Student: The target is the peptidase A2 domain-containing protein from Araneus ventricosus: MTATGDLQKFDRLLITDRKSDLRFSVDSGASISFVPAKIYRGRRGSNFMLSAANSTRIRTYGELHLNINIGLRRIFPFAFIIANVSHPILGMDFLTKYALILDFKKKLLTDSLTSLQAVGTPSR

The starting minibinder is: DDEVRLRAEDADGRTQVISASKFRKLRRALRARDSGELRRLYRELSEVQQEAFRIYVRFVRHGLLPQ

Modelled complex:
């Protein structure tokens, strides 16, 4: 996920999953949601290099299923991709699946189905 | 045609490759939205190959890899 951090002036919005205690960066510029391999590197099993001829190689380390609880009165089951990212990321695949709307101005994540809101914190 | 291969490494360090022929069939079924053929081919894959294919599909659906 290369394109968005330096080019979009937005602070990262952090929301904590109450079940795993992972602090997710909510990032609408990221197409895919990830968890860091450094937290899960000792895990046995798959280690994937996705490659296409004459194209980009992407290294992943499997899937991690989490039941995300971010205070919206719902649990959000989701399979995260383990990859070389510095922080856990809630990307567009998660946001679109669950119809969550990121409000950059108010630092809020809004559930479009219930209108409930989770308040994020700025990245520190 | 591009020769896209899906490589995965099992717990013993052995490389698991979905053959080009099988991967081409999987991609064709995916483009055609043929869920029956996808399920049939998917079941022929090992667990490690299945996980790799799920990740590939996710990347394709979100525009990070071509079909």
């Amino acid at each position: 996920m290369t394109a968005t951090g330096d080019l979009q002036k937005f602070d990262r919005l952090l929301i904590t999953d109450r079940k795993s205690d992972l602090r997710f960066s909510v990032d609408s510029g990221a197409s895919i949601s990830f968890v860091p391999a450094k937290i899960y590197r000792g895990r046995r099993g798959s280690n994937f290099m996705l490659s296409a001829a004459n194209s980009t190689r992407i290294r992943t380390y499997g899937e991690l299923h989490l039941n995300i609880n971010i205070g919206l009165r719902r649990i959000f089951p989701f399979a995260f991709i383990i990859a070389n990212v510095s922080h856990p990321i809630l990307g567009m695949d998660f946001l679109t699946k669950y119809a969550l709307i990121l409000d950059f101005k108010k630092k809020l994540l809004t559930d479009s189905l219930t209108s409930l809101q989770a308040v994020g914190t700025p990245s520190r | 045609d591009d020769e896209v291969r899906l490589r995965a490494e099992d717990a013993d360090g052995r490389t698991q490759v979905i053959s080009a022929s099988k991967f081409r069939k999987l991609r064709r079924a995916l483009r055609a939205r043929d869920s029956g053929e996808l399920r049939r081919l998917y079941r022929e894959l090992s667990e490690v190959q299945q996980e790799a294919f799920r990740i590939y599909v996710r990347f394709v659906r979100h525009g990070l890899l071509p079909q």

All structures and binding changes here are computed predictions, not measurements.

Evaluate E51D/L65M in the binder: better, worse or equivalent? E51 touches target S46, F48, G62 and E63, while L65 rests on target L50.

Tutor: Worse, by prediction, with no reliable bound structure. The shorter aspartate may miss E51's hydrogen bonds, but either mutation could be responsible. The starting design remains the parent sequence.

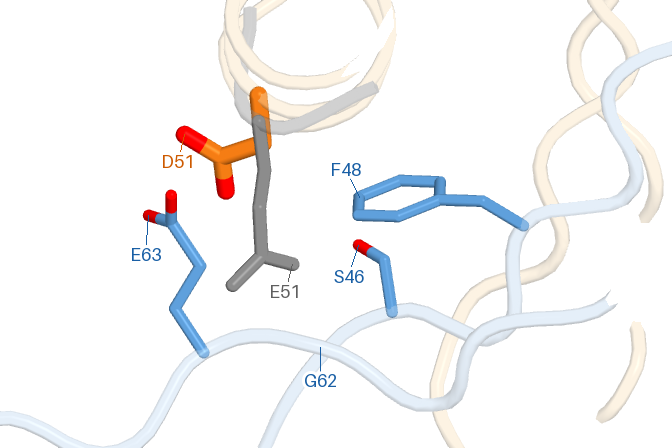
E51D near target S46, F48, G62 and E63, with the old side chain gray, the new one orange and the target blue. Each close-up shows one of several predicted models, with close polar atoms joined by dashes; the text follows the consensus of the predictions, so the two can differ.

Student: Tell me whether A52I/F59L affects binding. A52 touches target F48, and F59 lies against target L50, I58 and I81.

Tutor: It seems to: predicted binding weakens, and the placement becomes uncertain. Leucine might underfill the aromatic ring's hydrophobic site, though this round can't separate the mutations.

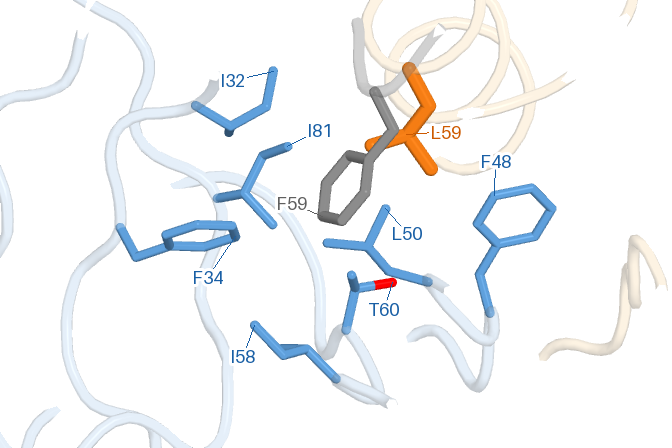
F59L among target I32, F34, F48, L50, I58, T60 and I81.

Student: Would L30E/H62G help or hurt? L30 has no steady target contact, and H62 leans on target I32 and D93.

Tutor: Help, the prediction says, so this becomes the parent sequence. Binder G62 hydrogen-bonds through its backbone to target S31, while E30 makes no steady contact. Binder L6 and Y56 gain packing on target F48, and F23 on target L50, though some other packing goes. Glycine may let the helix end settle closer, but its contribution isn't isolated.

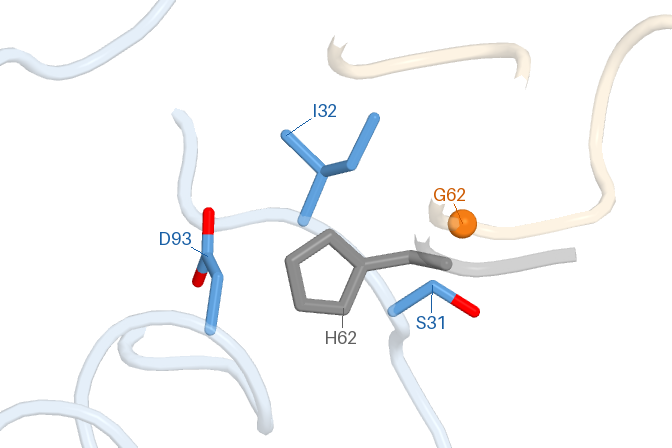
H62G beside target S31, I32 and D93.

Student: What does L65K do to the complex? L65 now nestles against target L50, T56 and I58.

Tutor: Weakens it greatly in the model, leaving no trustworthy arrangement. A charge is probably costly on that largely hydrophobic patch.

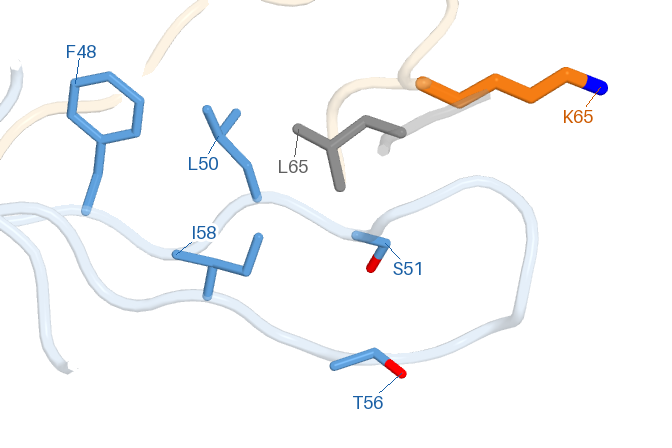
L65K near target F48, L50, S51, T56 and I58.

Student: How would L6M/E51K change the interaction? L6 touches target F48. E51 touches target G62 and hydrogen-bonds to the backbone of target E63, close to its like charge.

Tutor: It would be expected to weaken it sharply, with no dependable docking. Lysine removes the like-charge pairing but can't accept a hydrogen bond. Methionine's share is unclear.

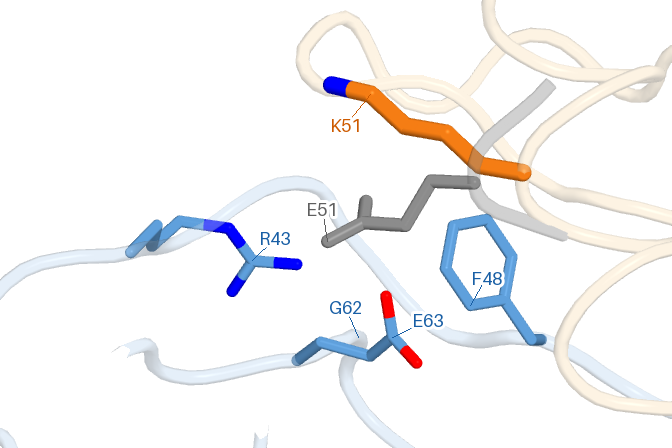
E51K from L6M/E51K, near target R43, F48, G62 and E63.

Student: Evaluate V4G/E51K: better, worse or equivalent? V4 grazes target L50, S51 and A52, and E51 sits by target G62 and E63.

Tutor: A much worse predicted binder, without a settled position. Glycine could loosen the binder's first strand, compounding any cost of lysine.

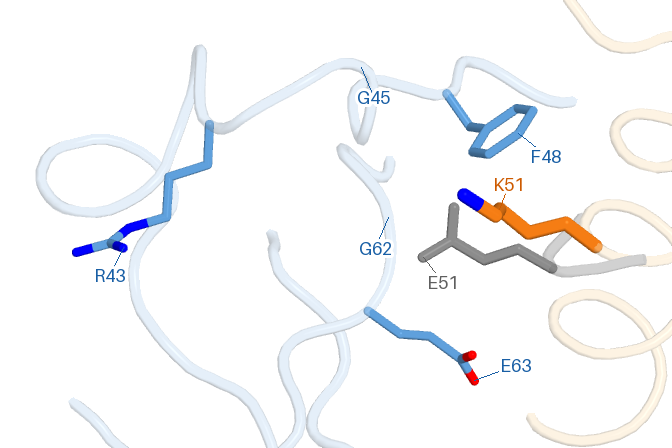
E51K from V4G/E51K, near target R43, G45, F48, G62 and E63.

Student: Tell me whether R7F/Y56K affects binding. R7 brushes target N47, F48 and M49, while Y56 lies on target F48 and L50.

Tutor: It seems to: computed binding drops steeply, and no convincing complex emerges. Swapping a ring for a charge beside hydrophobic residues is a plausible cause, though R7F may matter too.

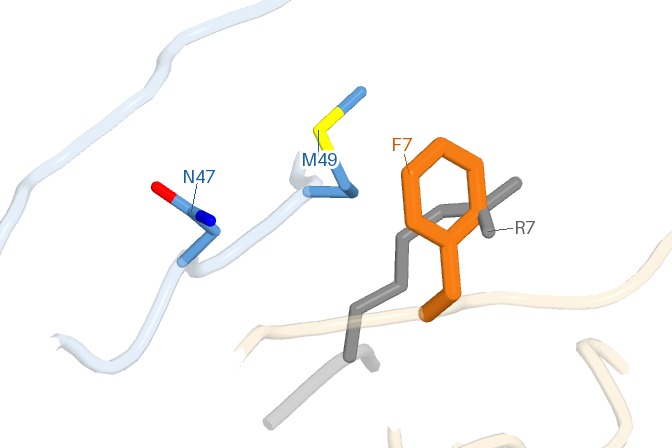
R7F laid onto the parent sequence's pose, beside target N47 and M49.

Student: Would E51K alone help or hurt? Again, E51 touches target G62 and bonds to the backbone of target E63.

Tutor: Hurt, in the prediction, though less than when paired. K51 lies on target F48, the backbone hydrogen bond disappears, and binder R54 loses its salt bridge to target E63. Those interactions apparently outweigh the repulsion between glutamates. L6M and V4G probably added damage of their own.

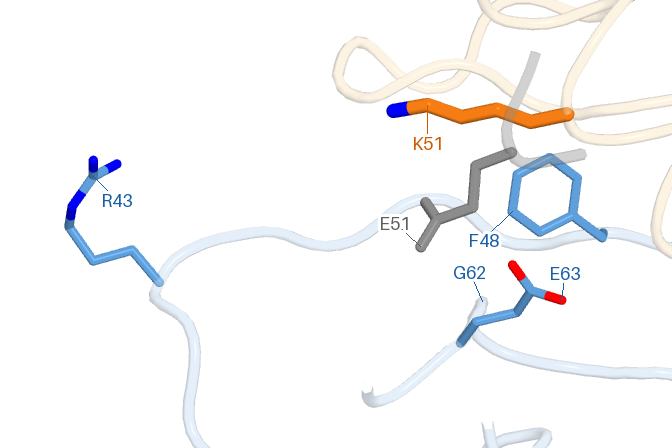
E51K near target R43, F48, G62 and E63.

Student: What does L65Y do to the complex? L65 contacts target L50, T56 and I58.

Tutor: Weakens it severely, by prediction, leaving the binder's position unresolved. A rigid ring with a hydroxyl may fit poorly where leucine sits.

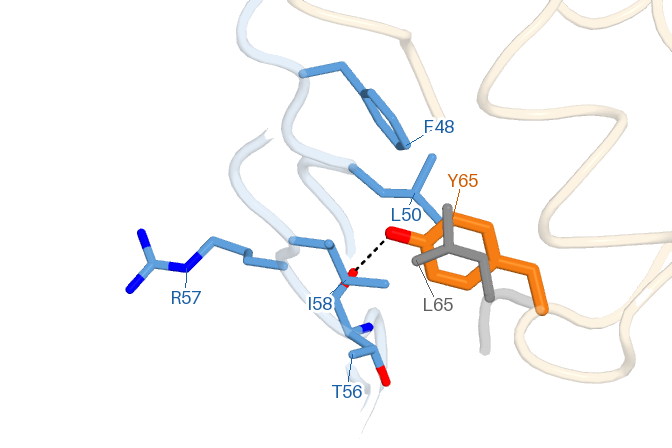
L65Y near target F48, L50, T56, R57 and I58.

Student: How would V4H/E51R change the interaction? V4 skims target L50 through A52, and E51 bonds to the backbone of target E63.

Tutor: It would weaken it greatly in the model, with no reliable structure. Arginine presumably shares lysine's problem, while histidine's effect can't be separated.

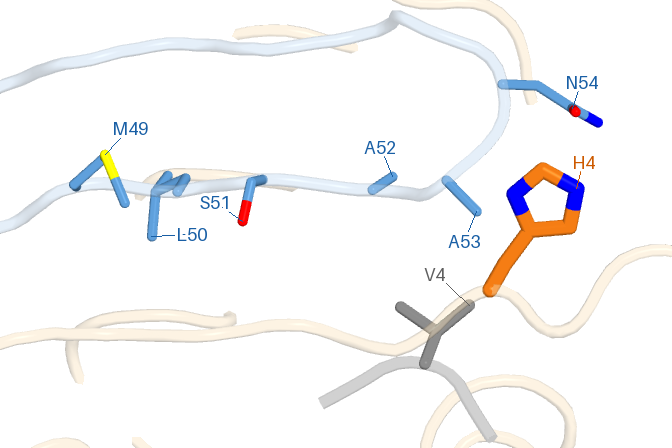
V4H near target M49, L50, S51, A52, A53 and N54.

Student: Evaluate A8S/R58V: better, worse or equivalent? A8 lightly touches target S46 and N47. R58 forms salt bridges with target E63 and D93, bonds to the target's A79 backbone and rests on its I81.

Tutor: Far worse, as predicted, and without a credible placement. Valine can't replace that polar network, which makes it the likelier culprit, although A8S comes with it.

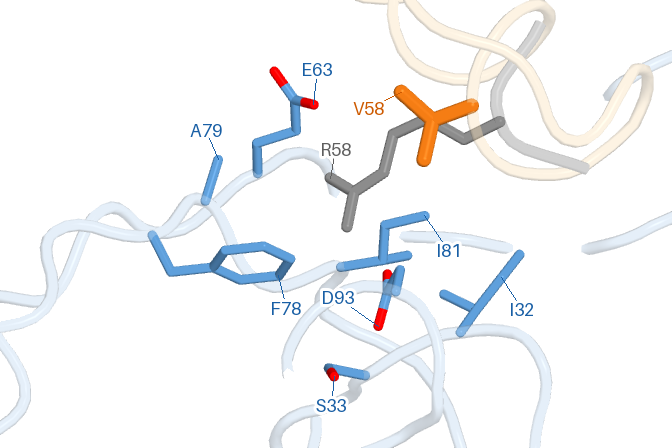
R58V laid onto the parent sequence's pose, among target I32, S33, E63, F78, A79, I81 and D93.

Student: Tell me whether V4I affects binding. V4 only just reaches target L50, S51 and A52.

Tutor: It doesn't appear to, computationally. I4 packs against target A52, while binder Y56 loses target F48 and binder L65 loses target T56. Both side chains suit a strand, and the shifts may cancel. The parent sequence keeps valine.

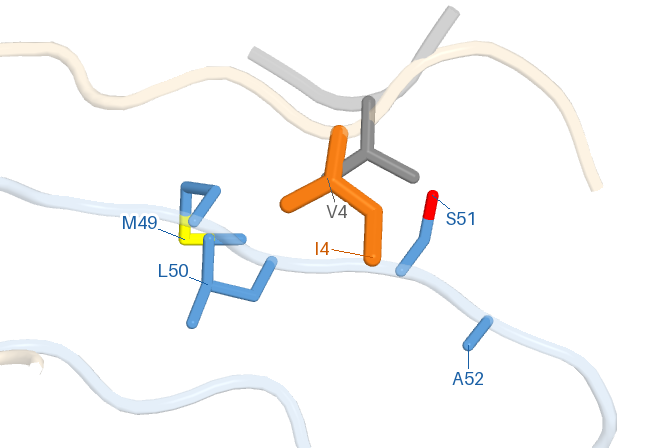
V4I beside target M49, L50, S51 and A52.

Student: Would L65M alone help or hurt? L65 sits on target L50, T56 and I58.

Tutor: Neither, really, by prediction, so leucine stays. M65 retains target L50 and I58, though binder Y56 loses target L50. A flexible hydrophobic chain seems acceptable here. That points toward E51D in the first round, albeit on a different parent sequence.

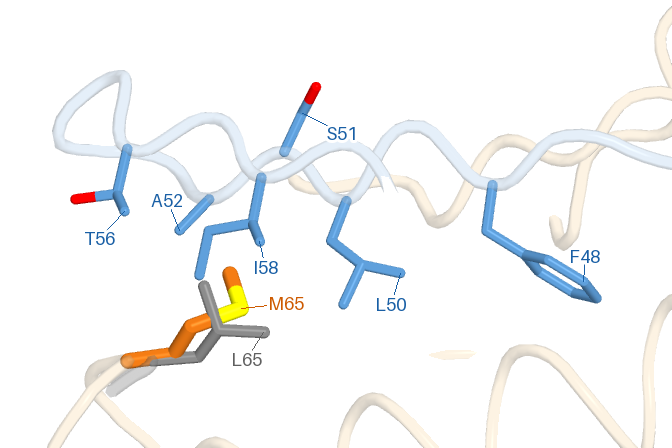
L65M near target F48, L50, S51, A52, T56 and I58.

Student: What does G62L/L64A do to the complex? Binder G62 bonds to target S31, and L64 touches target I32.

Tutor: Weakens it drastically in the prediction, with no clear bound arrangement. Leucine may disturb the helix end, and alanine may give up packing.

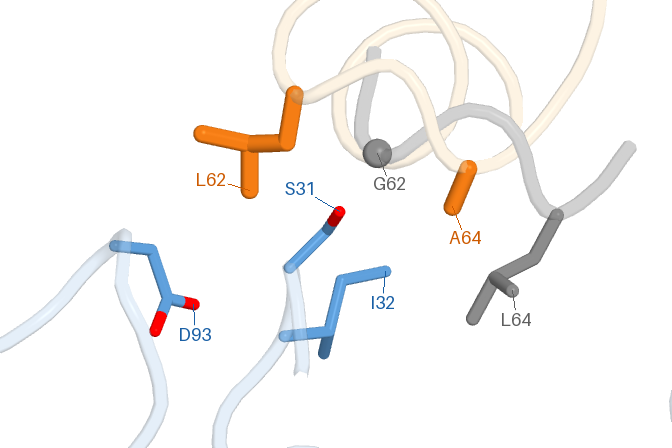
G62L/L64A beside target S31, I32 and D93.

Student: How would G62T change the interaction? The glycine's contact is that backbone bond to target S31.

Tutor: It would weaken it greatly, the model suggests, again leaving placement uncertain. Histidine was accommodated here, so size alone is an unlikely explanation. Branched threonine may resist the backbone shape needed as the helix ends.

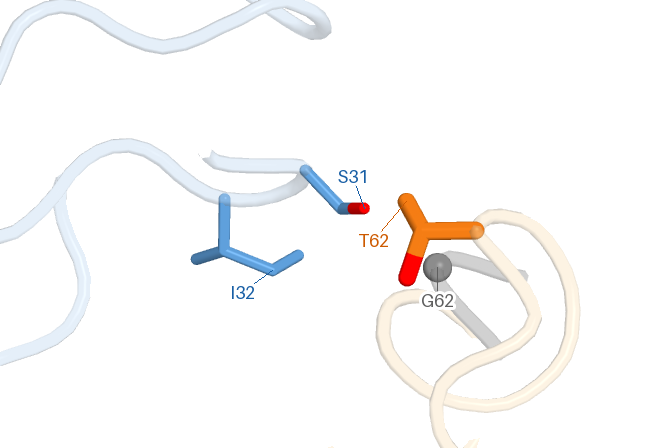
G62T beside target S31 and I32.

Student: Evaluate Y56D: better, worse or equivalent? Y56 lies against target F48 and L50.

Tutor: A far worse binder by prediction, with no dependable complex. As with lysine earlier, charge probably suits these hydrophobic surroundings poorly, and aspartate may also destabilize the helix.

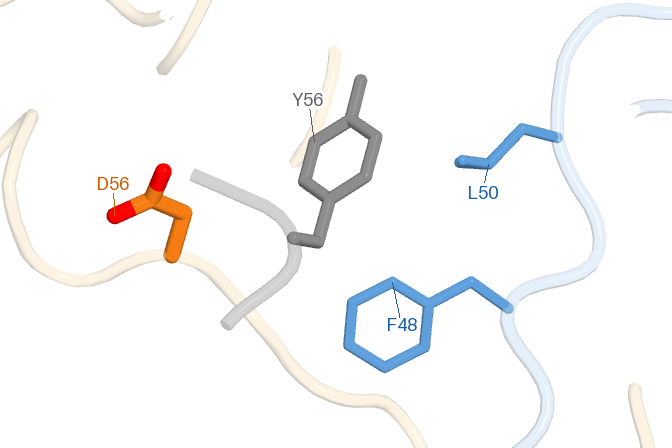
Y56D laid onto the parent sequence's pose, beside target F48 and L50.

Student: Tell me whether R7E affects binding. R7 has only glancing contact with target N47, F48 and M49.

Tutor: It seems to: predicted binding improves, and R7E joins the parent sequence. Binder E7, R5 and E3 gain backbone hydrogen bonds to target M49, S51 and A53, respectively, and binder E9 forms a salt bridge with target R59. Packing from binder L6 and Y56 on target F48, and F23 on target L50, is lost. Removing positive charge near an arginine-rich surface may help the strands pair.

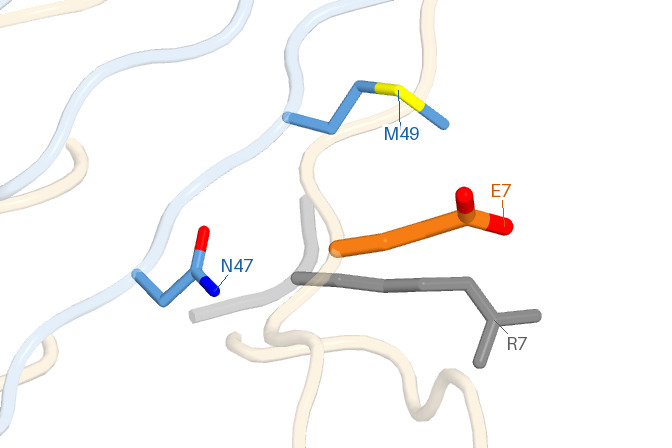
R7E beside target N47 and M49.

Student: Would F23L/A52I help or hurt? F23 now lacks steady target contact, and binder A52 touches target F48.

Tutor: Help, according to the prediction, so both are kept. I52 reaches target F48 and L50, while L23 has no steady contact. Binder A8 gains target F48 and L65 regains target T56, although E9's salt bridge goes. Isoleucine plausibly fills the space better, but F23L could contribute. This also casts suspicion on F59L in the second round.

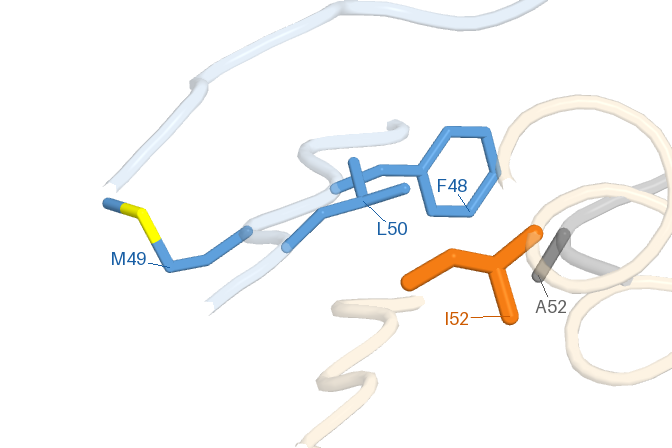
A52I beside target F48, M49 and L50.

Student: Which design is best overall, and what does this target want?

Tutor: The best carries R7E/F23L/L30E/A52I/H62G and is predicted to bind far better than the start, with a confidently modelled interface: DDEVRLEAEDADGRTQVISASKLRKLRRAERARDSGELRRLYRELSEVQQEIFRIYVRFVRGGLLPQ

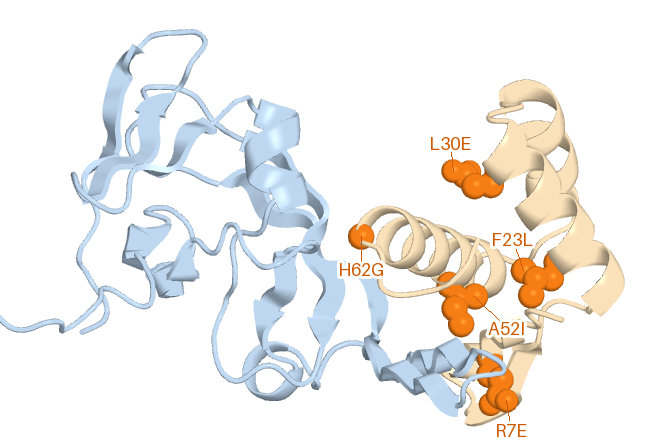
The final complex, with the target pale blue, the binder pale orange and the changed side chains as orange spheres.

The predictions favor a binder strand, E3 through E9, pairing with the target's backbone from N47 to A53, with glutamate over arginine at position 7. They favor hydrophobic side chains at binder 6, 8, 52, 55, 59 and 65, covering target F48, L50, I58 and I81. Leucine or methionine suits 65, and valine or isoleucine suits 4.

Around that core, they favor binder R54 and R58 facing target E63, with R58 also reaching D93, glutamate at 51 for its bond to the target backbone, and glycine at 62 beside target S31. They disfavor positive charge at 51, lysine or tyrosine at 65, threonine at 62, and charge at 56, even though Y56 has no steady contact in the final complex. Shrinking R58 or F59 also looks risky, though that evidence comes only from paired mutations.